Substitutions in a minibinder against CheA

The target was chemotaxis protein CheA from Enterobacterales.

Target sequence: MSMDISDFYQTFFDEADELLADMEQHLLVLQPEAPDAEQLNAIFRAAHSIKGGAGTFGFSVLQETTHLMENLLDEARRGEMQLKHRHYQSVFGNEGHHARTARRL

Starting binder sequence: SSPVEIRQYKVAERTGLLIARAVLVLVKNGVTAESIEAQAAKYGITFTLNVEEVVEEGDDEDEEEFEREEEADPEVDDDDVTITINIKIKRKKN

This is the structural model for those sequences.
């Protein structure tokens, strides 16, 4: 007894619920126009953990959903957003140096 | 359906609601709704973004209001326009 696969499923779902709560907290404080890299990283790690567990247990719907989340966050982290900043933050050179740094992130 | 399968869908649904917030970040930073929808389709997830004039990055807020009856995202705070995101998670047989 006790080695039932359902015990492992329950543990996974409980951890996933905690990870989802973590992601929600980070998203609540995230500034969409200039997202903080540490917050994005924290959200990405939580999504990555849920995706990994879902893959291990064959929960394909959950795996695909969290994979999409992970990829969207990865685009936000890799600076793809800076390439698309032109219509929001046309920072027209008034703070050139720190504005450039934000763009690279 | 089995209890495990039901629990899986509940977690996936909650993840999808959080995806709506991630999509908001991307749209606010200039990623097009079309690009985001194409990404979702790669994973078998179908959702439609209704982005109206929150950001005029294309001025194409057109008439596709797929509108929804679930809980529309209420963090509309007062910018000028609300973003309506309609997410539908497509179930894929394993």
């Amino acid at each position: 007894m006790s080695m039932d696969i359902s015990d492992f499923y329950q543990t996974f779902f409980d951890e996933a619920d905690e990870l989802l709560a973590d992601m929600e907290q980070h998203l609540l404080v995230l500034q969409p126009e200039a997202p903080d890299a540490e917050q994005l990283n924290a959200i990405f790690r939580a999504a990555h953990s849920i995706k990994g567990g879902a893959g291990t247990f064959g929960f394909s719907v959950l795996q695909e959903t969290t994979h999409l989340m992970e990829n969207l966050l990865d685009e936000a982290r890799r600076g793809e957003m800076q390439l698309k900043h032109r219509h929001y933050q046309s920072v027209f050179g008034n703070e050139g140096h720190h504005a450039r740094t934000a763009r690279r992130l | 359906s089995s209890p495990v399968e039901i629990r899986q869908y509940k977690v996936a649904e909650r993840t999808g609601l959080l995806i709506a917030r991630a999509v908001l970040v991307l749209v606010k930073n200039g990623v097009t709704a079309e690009s985001i929808e194409a990404q979702a389709a790669k994973y078998g997830i179908t959702f439609t973004l209704n982005v109206e004039e929150v950001v005029e990055e294309g001025d194409d807020e057109d008439e596709e209001e797929f509108e929804r009856e679930e809980e529309a995202d209420p963090e509309v705070d007062d910018d000028d326009v609300t973003i309506t995101i309609n997410i539908k998670i497509k179930r894929k047989k394993n």

All structures and binding outcomes described here were computed, and none was measured.

(1) The first design, p.Ala12Lys/p.Leu18Tyr, was predicted to be affinity-reducing relative to the starting baseline. In the binder's first helix, Ala12 had rested against target Leu62, and Leu18 among target Leu20, Met23, Glu24, Leu27 and Met69. The variant yielded no reliable bound arrangement. A long charged side chain and a bulky phenol may both suit this largely nonpolar surface poorly, but their effects were not separated.

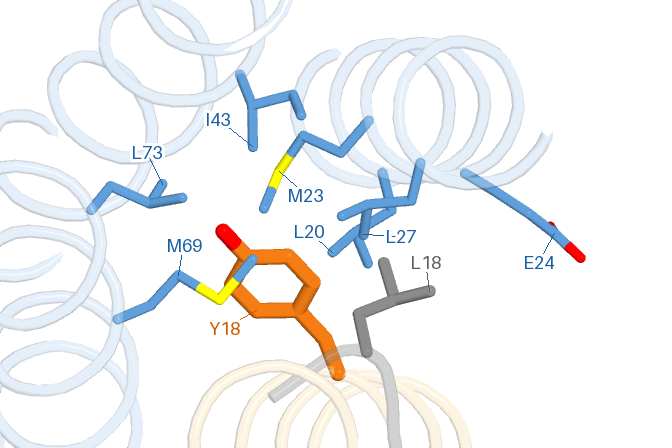
The p.Leu18Tyr site overlaid on the earlier pose, with the old side chain gray, the new one orange and target residues, including Leu20, Met23 and Leu27, blue. Here and below, any dashes link polar atoms that lie close in one sampled model; the text goes by what most predictions agree on, which may be fewer bonds.

(2) With p.Val25Phe, predicted binding stayed about where it was. The phenylalanine, farther along the first helix, met target Leu30, Pro32 and Pro35, just as valine had. The binder shifted, its Asn29 reaching target Leu83 and its Ile45 leaving target Thr65. The larger ring apparently added little against this target loop, and the baseline was kept.

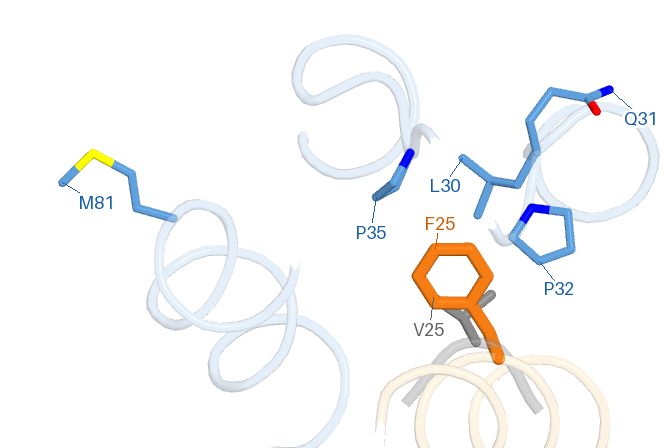
The p.Val25Phe site beside target Leu30, Pro32 and Pro35.

(3) Following p.Leu18Arg/p.Lys28Leu, the complex showed impaired binding in the model. Binder Leu18 had occupied the patch around target Met23 and Leu27, while binder Lys28 had lain against target Pro32. The variant could not be placed with confidence and was set aside. Burying arginine's charge among nonpolar groups was a plausible cost, although this design alone could not establish it.

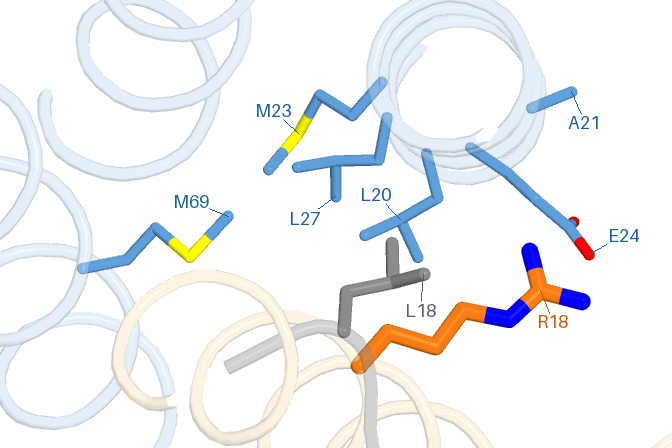
The p.Leu18Arg site overlaid on the earlier pose, near target Leu20, Met23, Glu24 and Leu27.

(4) With the binder carrying p.Arg14Val, the complex was expected to be about as stable as before. This first-helix arginine had formed a salt bridge with target Asp17 and leaned on target Leu20. The binder took a different pose, with valine against target Phe13, Ala16 and Leu62. Nonpolar contact may have offset the lost ion pair. The baseline retained arginine.

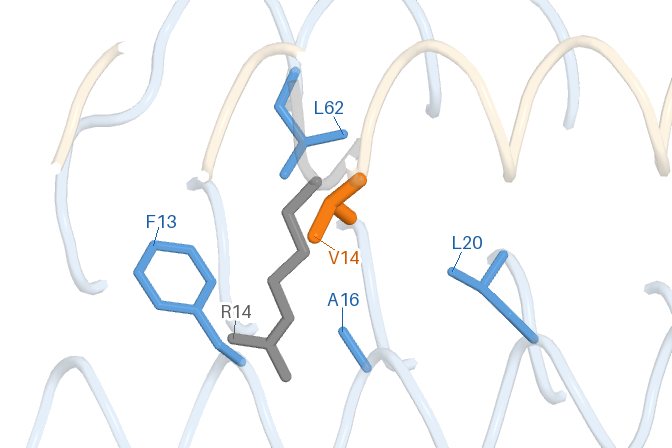
The p.Arg14Val site with target Phe13, Ala16, Leu20 and Leu62, the old binder overlaid on the new pose.

(5) The computed result for p.Lys28Leu was much tighter binding. Near the end of the first helix, lysine had touched target Pro32 and made a backbone hydrogen bond to target Tyr88. Leucine instead lay against target Pro32 and Glu33. The pose shifted, bringing binder Arg21 and Leu24 onto target Pro32 and binder Gln8 against target Leu62, while binder Ile45 left target Thr65. Fuller enclosure of the nonpolar proline ring probably contributed. This design became the baseline, and it implicated binder Arg18 as the liability in design 3.

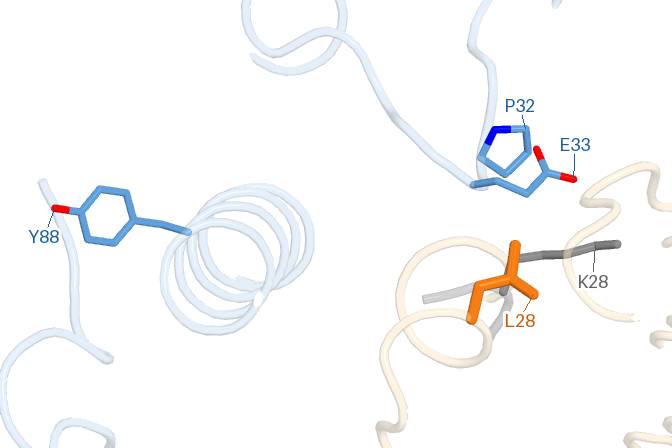
The p.Lys28Leu site with target Pro32, Glu33 and Tyr88.

(6) The mutant p.Leu18Trp was classified by prediction as strongly affinity-reducing. Leucine had fitted against target Leu20, Met23, Glu24 and Leu27, whereas tryptophan gave no dependable pose. The rigid indole was probably too large for a site suited to a branched aliphatic group, and leucine remained.

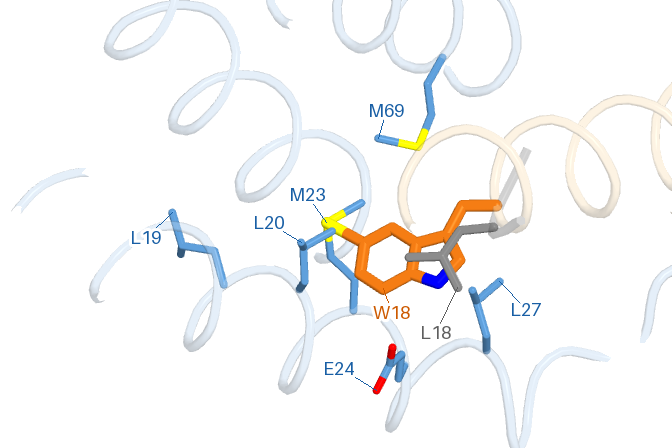
The p.Leu18Trp site among target Leu20, Met23, Glu24 and Leu27.

(7) With p.Ile19Phe, modelled binding went down sharply. The ring preserved this first-helix position's contacts with target Leu68 and Met69 and added target Leu72. Binder Arg14 also gained a salt bridge to target Glu24. However, binder Gln8 and Ala12 lost their packing against target Leu62, as did binder Tyr9 against target Val61. The extra bulk may have levered the early part of the helix away, and it was not retained.

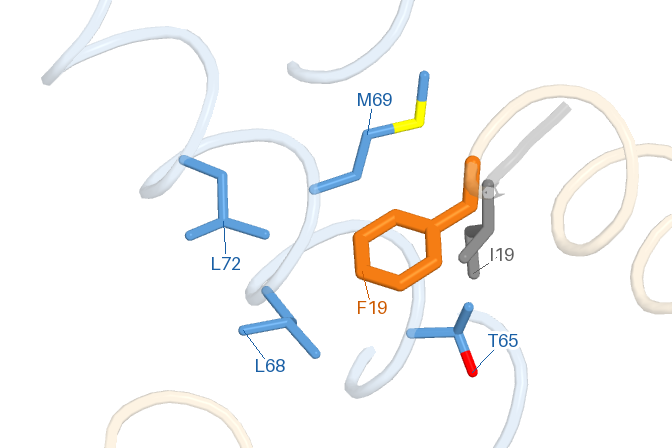
The p.Ile19Phe site with target Thr65, Leu68, Met69 and Leu72.

(8) Following p.Gln8Phe/p.Gly16Tyr, both in the first helix, predicted binding was severely impaired. Binder Phe8 still met target Phe13, Phe59 and Leu62, but could not reproduce glutamine's hydrogen bonds to the backbone of target Val61 and Leu62. Binder Gly16 had grazed target Thr65, and tyrosine found no lasting partner in the shifted pose. Lost hydrogen bonding or added bulk could explain the result, and both substitutions were dropped.

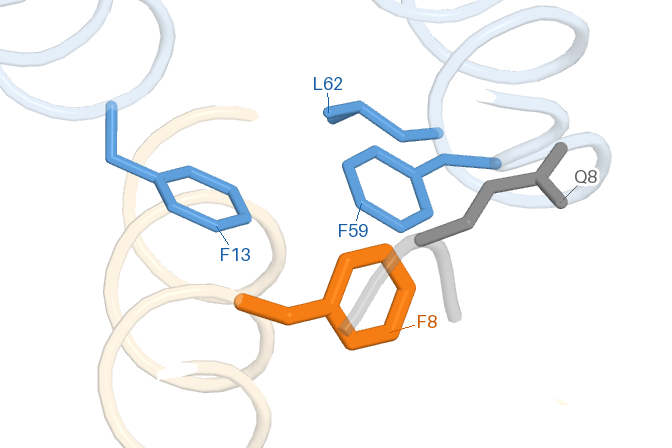
The p.Gln8Phe site with target Phe13, Phe59 and Leu62, the old binder overlaid on the new pose.

(9) Once the binder acquired p.Leu18Phe, the complex was expected to be far less stable. The ring kept target Met23, Glu24 and Leu27 as neighbours but exchanged target Leu20 for Met69 and Leu73. Nearby, binder Arg21 lost its hydrogen bond to the backbone of target Leu27 and its contact with target Pro32. Together with the earlier replacements, this suggested that shape mattered here as well as hydrophobicity. Leucine stayed.

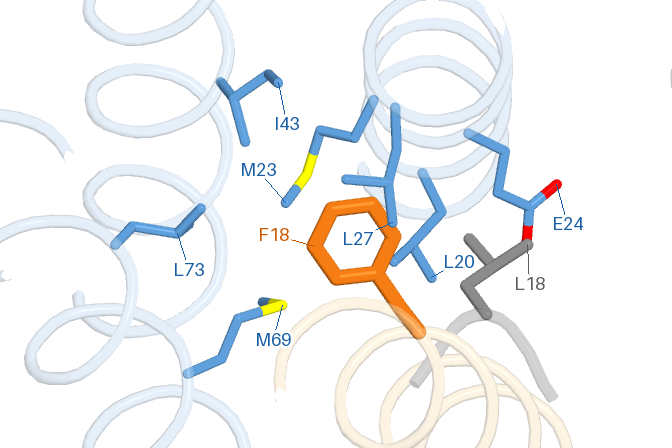
The p.Leu18Phe site with target Leu20, Leu27, Met69 and Leu73.

(10) Much weaker binding was computed for p.Ala22Leu/p.Ile45Arg. Binder Ala22, in the first helix, had only brushed target Leu72 and Leu73. Leucine lay against target Leu20, Thr65, Thr66 and Met69 in a different pose. Binder loop position 45 traded packing against target Leu68 for a salt bridge with target Glu64. The rearrangement suggested that the original fit could not accommodate one or both substitutions, and neither was kept.

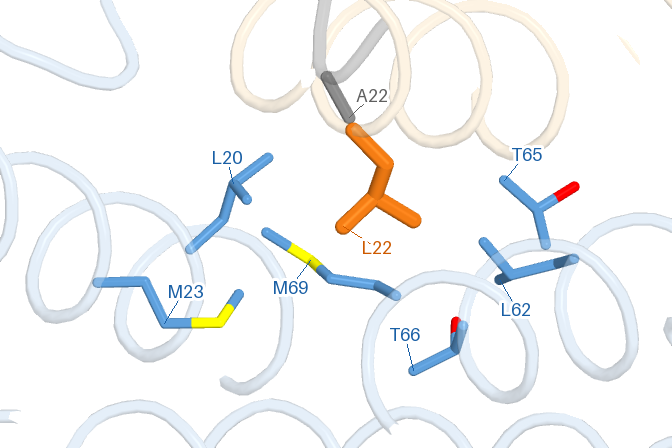
The p.Ala22Leu site with target Leu20, Thr65, Thr66 and Met69, the old binder overlaid on the new pose.

(11) The mutant p.Asp78Gly was predicted to be affinity-enhancing. Aspartate, in a binder loop, had made no persistent target contact, and glycine only skimmed target Val61. Binder Arg7 lost a hydrogen bond to the backbone of target Phe13. These contacts did not explain the gain, although removing a charge or freeing the loop might have helped. The design became the baseline.

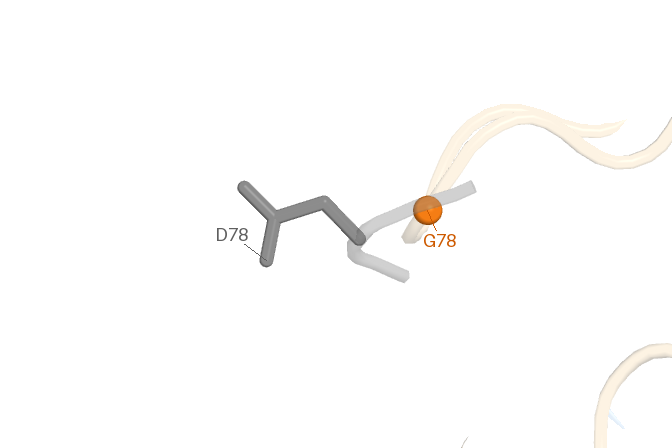
The p.Asp78Gly site, with no target residue near enough to be drawn.

(12) With p.Gly16Asn/p.Tyr43Asn, predicted binding fell steeply. In the binder's second helix, Tyr43 had covered target Glu64, His67 and Leu68 and hydrogen-bonded to target Asn71. In a different pose, binder Asn43 touched and hydrogen-bonded to target Glu64 alone, while binder Asn16 lacked even glycine's light contact with target Thr65. Loss of the broad aromatic surface was a plausible cause, though not an isolated one. The baseline stood.

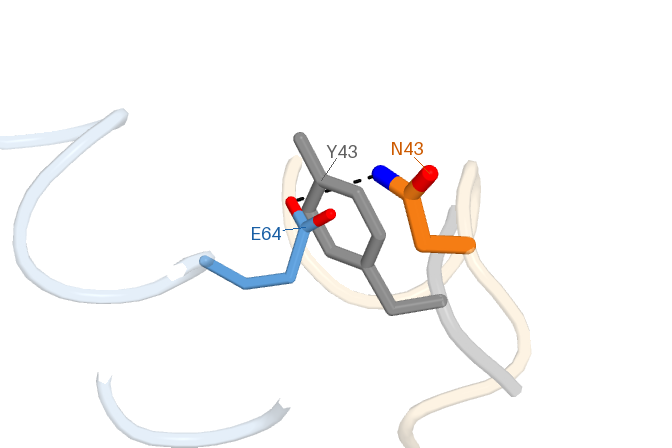
The p.Tyr43Asn site with target Glu64, the old binder overlaid on the new pose.

(13) Following p.Arg7Asn/p.Gln8Trp, the modelled complex showed greatly impaired binding. Early in the first helix, binder Arg7 had formed salt bridges with target Asp14 and Asp17, and binder Gln8 had hydrogen-bonded to the backbone of target Ser60, Val61 and Leu62. No trustworthy pose emerged, and the pair was discarded. Asparagine lacks arginine's charge and reach, and tryptophan lacks glutamine's slender amide, so either change could have removed a polar anchor.

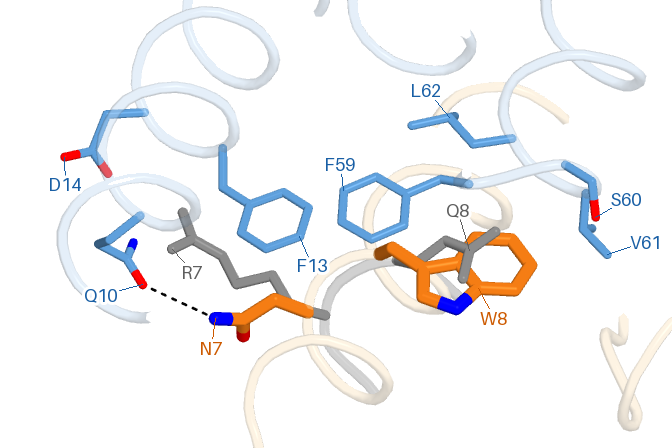
The p.Arg7Asn/p.Gln8Trp sites with target Phe13, Asp14, Ser60, Val61 and Leu62.

(14) With p.Asn29Tyr/p.Ala40Gly in the binder, a far less stable complex was predicted. Binder Asn29, at the end of the first helix, had lightly touched target Pro32. Tyrosine reached target Leu27, Leu40, Leu73 and Leu83, but the pose shifted and binder Arg21 lost its hydrogen bonds to the backbone of target Leu27 and Leu30. In the second helix, glycine preserved little of alanine's contact with target Leu68 and may also have loosened the helix. Neither substitution was carried forward.

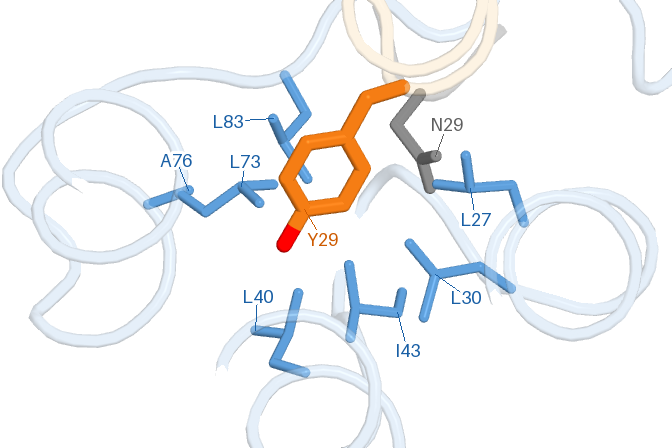
The p.Asn29Tyr site with target Leu27, Leu40, Leu73 and Leu83, the old binder overlaid on the new pose.

(15) The computed result for p.Ile19Ser was much weaker binding. Isoleucine had nestled against target Leu68 and Met69, and the serine variant had no convincing placement. A small hydroxyl side chain probably left these nonpolar groups poorly covered. Since phenylalanine had also fared badly, the site appeared to favor a hydrophobic residue of intermediate size, and isoleucine was kept.

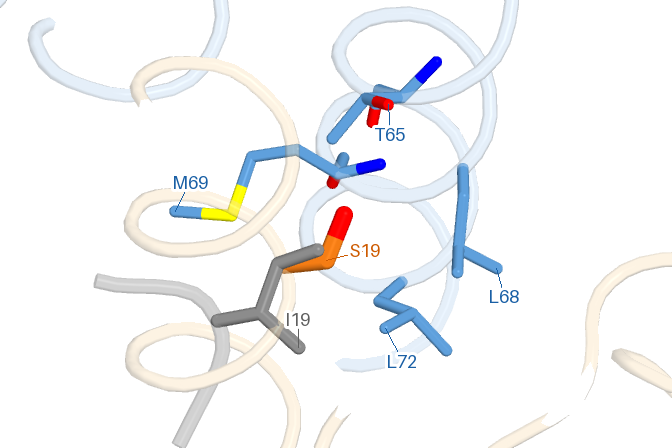
The p.Ile19Ser site overlaid on the earlier pose, near target Leu68 and Met69.

(16) For the mutant p.Asn29Ser, the predicted classification was affinity-reducing. Asparagine's marginal contact with target Pro32 gave way to similarly faint contacts with target Leu27, Leu73, Leu83 and Lys84 in a different pose. Such light contacts offered no clear explanation, and the baseline was unchanged.

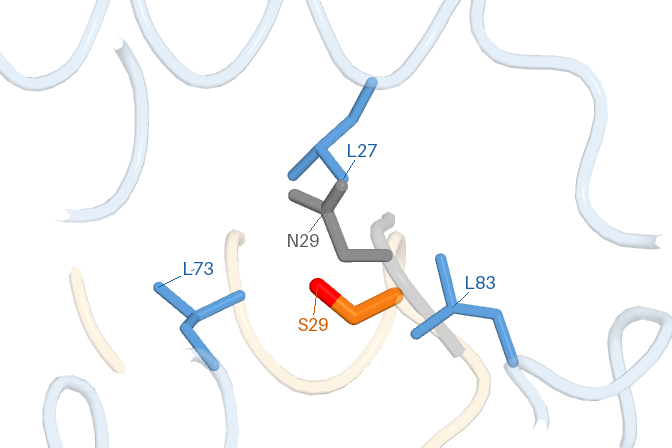
The p.Asn29Ser site with target Leu27, Leu73 and Leu83, the old binder overlaid on the new pose.

(17) With p.Tyr43Trp/p.Val81Tyr, computed binding went far down. Binder Tyr43 had combined packing around target His67 and Leu68 with a hydrogen bond to target Asn71. Binder Val81, in the third strand, had sat at the fringe of target Val61 and Thr65. The variant could not be positioned reliably and was dropped. Either enlargement might have crowded this target helix, and tryptophan also lacks tyrosine's hydroxyl.

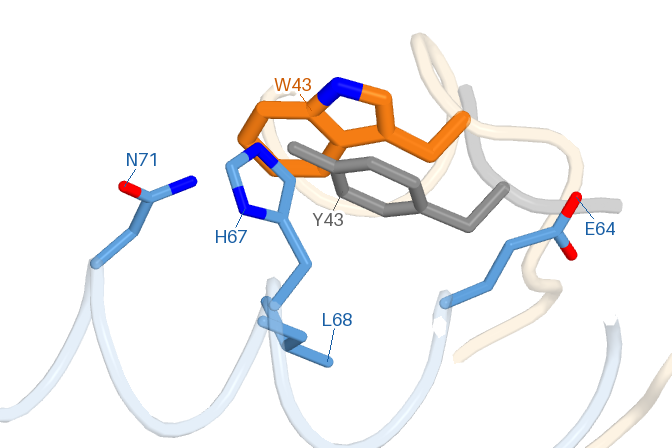
The p.Tyr43Trp site with target Glu64, His67, Leu68 and Asn71.

(18) Following p.Ala22Val/p.Arg68Tyr, the complex showed improved predicted binding. Binder Ala22 had contacted target Met69 in the baseline, whereas valine settled against target Leu72 and Leu73. In the binder's second strand, Tyr68 kept arginine's contact with target Pro32 and replaced its salt bridge to target Glu33 with a hydrogen bond. Modest filling beside the leucines or an aromatic face near the proline could have helped, but neither was tested alone. Both were retained.

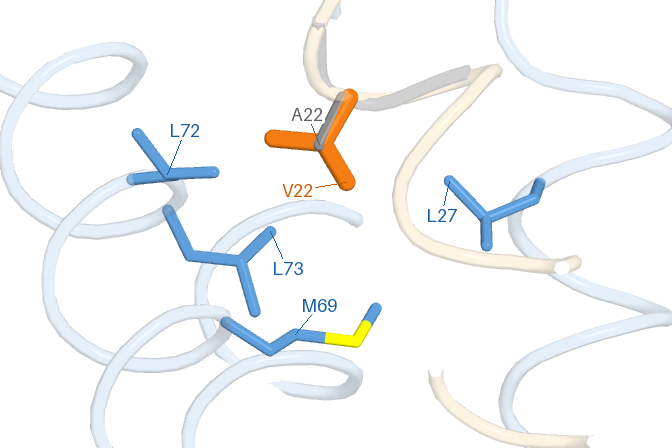
The p.Ala22Val site with target Leu27, Met69, Leu72 and Leu73.

The best design overall was p.Ala22Val/p.Lys28Leu/p.Arg68Tyr/p.Asp78Gly, with a confidently modelled interface and far better predicted binding than the start.

Final binder sequence: SSPVEIRQYKVAERTGLLIARVVLVLVLNGVTAESIEAQAAKYGITFTLNVEEVVEEGDDEDEEEFEYEEEADPEVDGDDVTITINIKIKRKKN

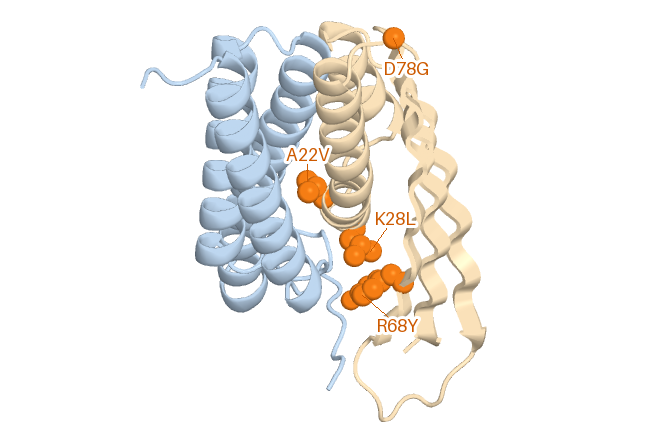
The whole final complex, with the target pale blue, the binder pale orange and the side chains that differ from the start as orange spheres.

The predictions favored a binder helix with closely fitting aliphatic side chains at its centre: Leu18 against target Met23 and Leu27, Ile19 against target Leu68 and Met69, and a small residue such as Val22 beside target Leu72 and Leu73. Around target Pro32 they favored nonpolar cover, most clearly from binder Leu28, with binder Tyr68 alongside. The preferred designs also kept binder Arg7 paired with target Asp14 and Asp17, the amide of binder Gln8 on the target backbone, and binder Tyr43 reaching target Asn71. Glycine was preferred to aspartate at binder position 78, for uncertain reasons.

The clearest things to avoid in the binder were aromatic bulk at positions 18 and 19 and serine at 19 or 29. Paired substitutions argued less directly against charge at 12, 18 or 45, enlargement of Gly16, leucine at 22, and replacement of Arg7, Gln8 or Tyr43. New contacts were generally not favored when they came at the expense of established packing or backbone hydrogen bonds.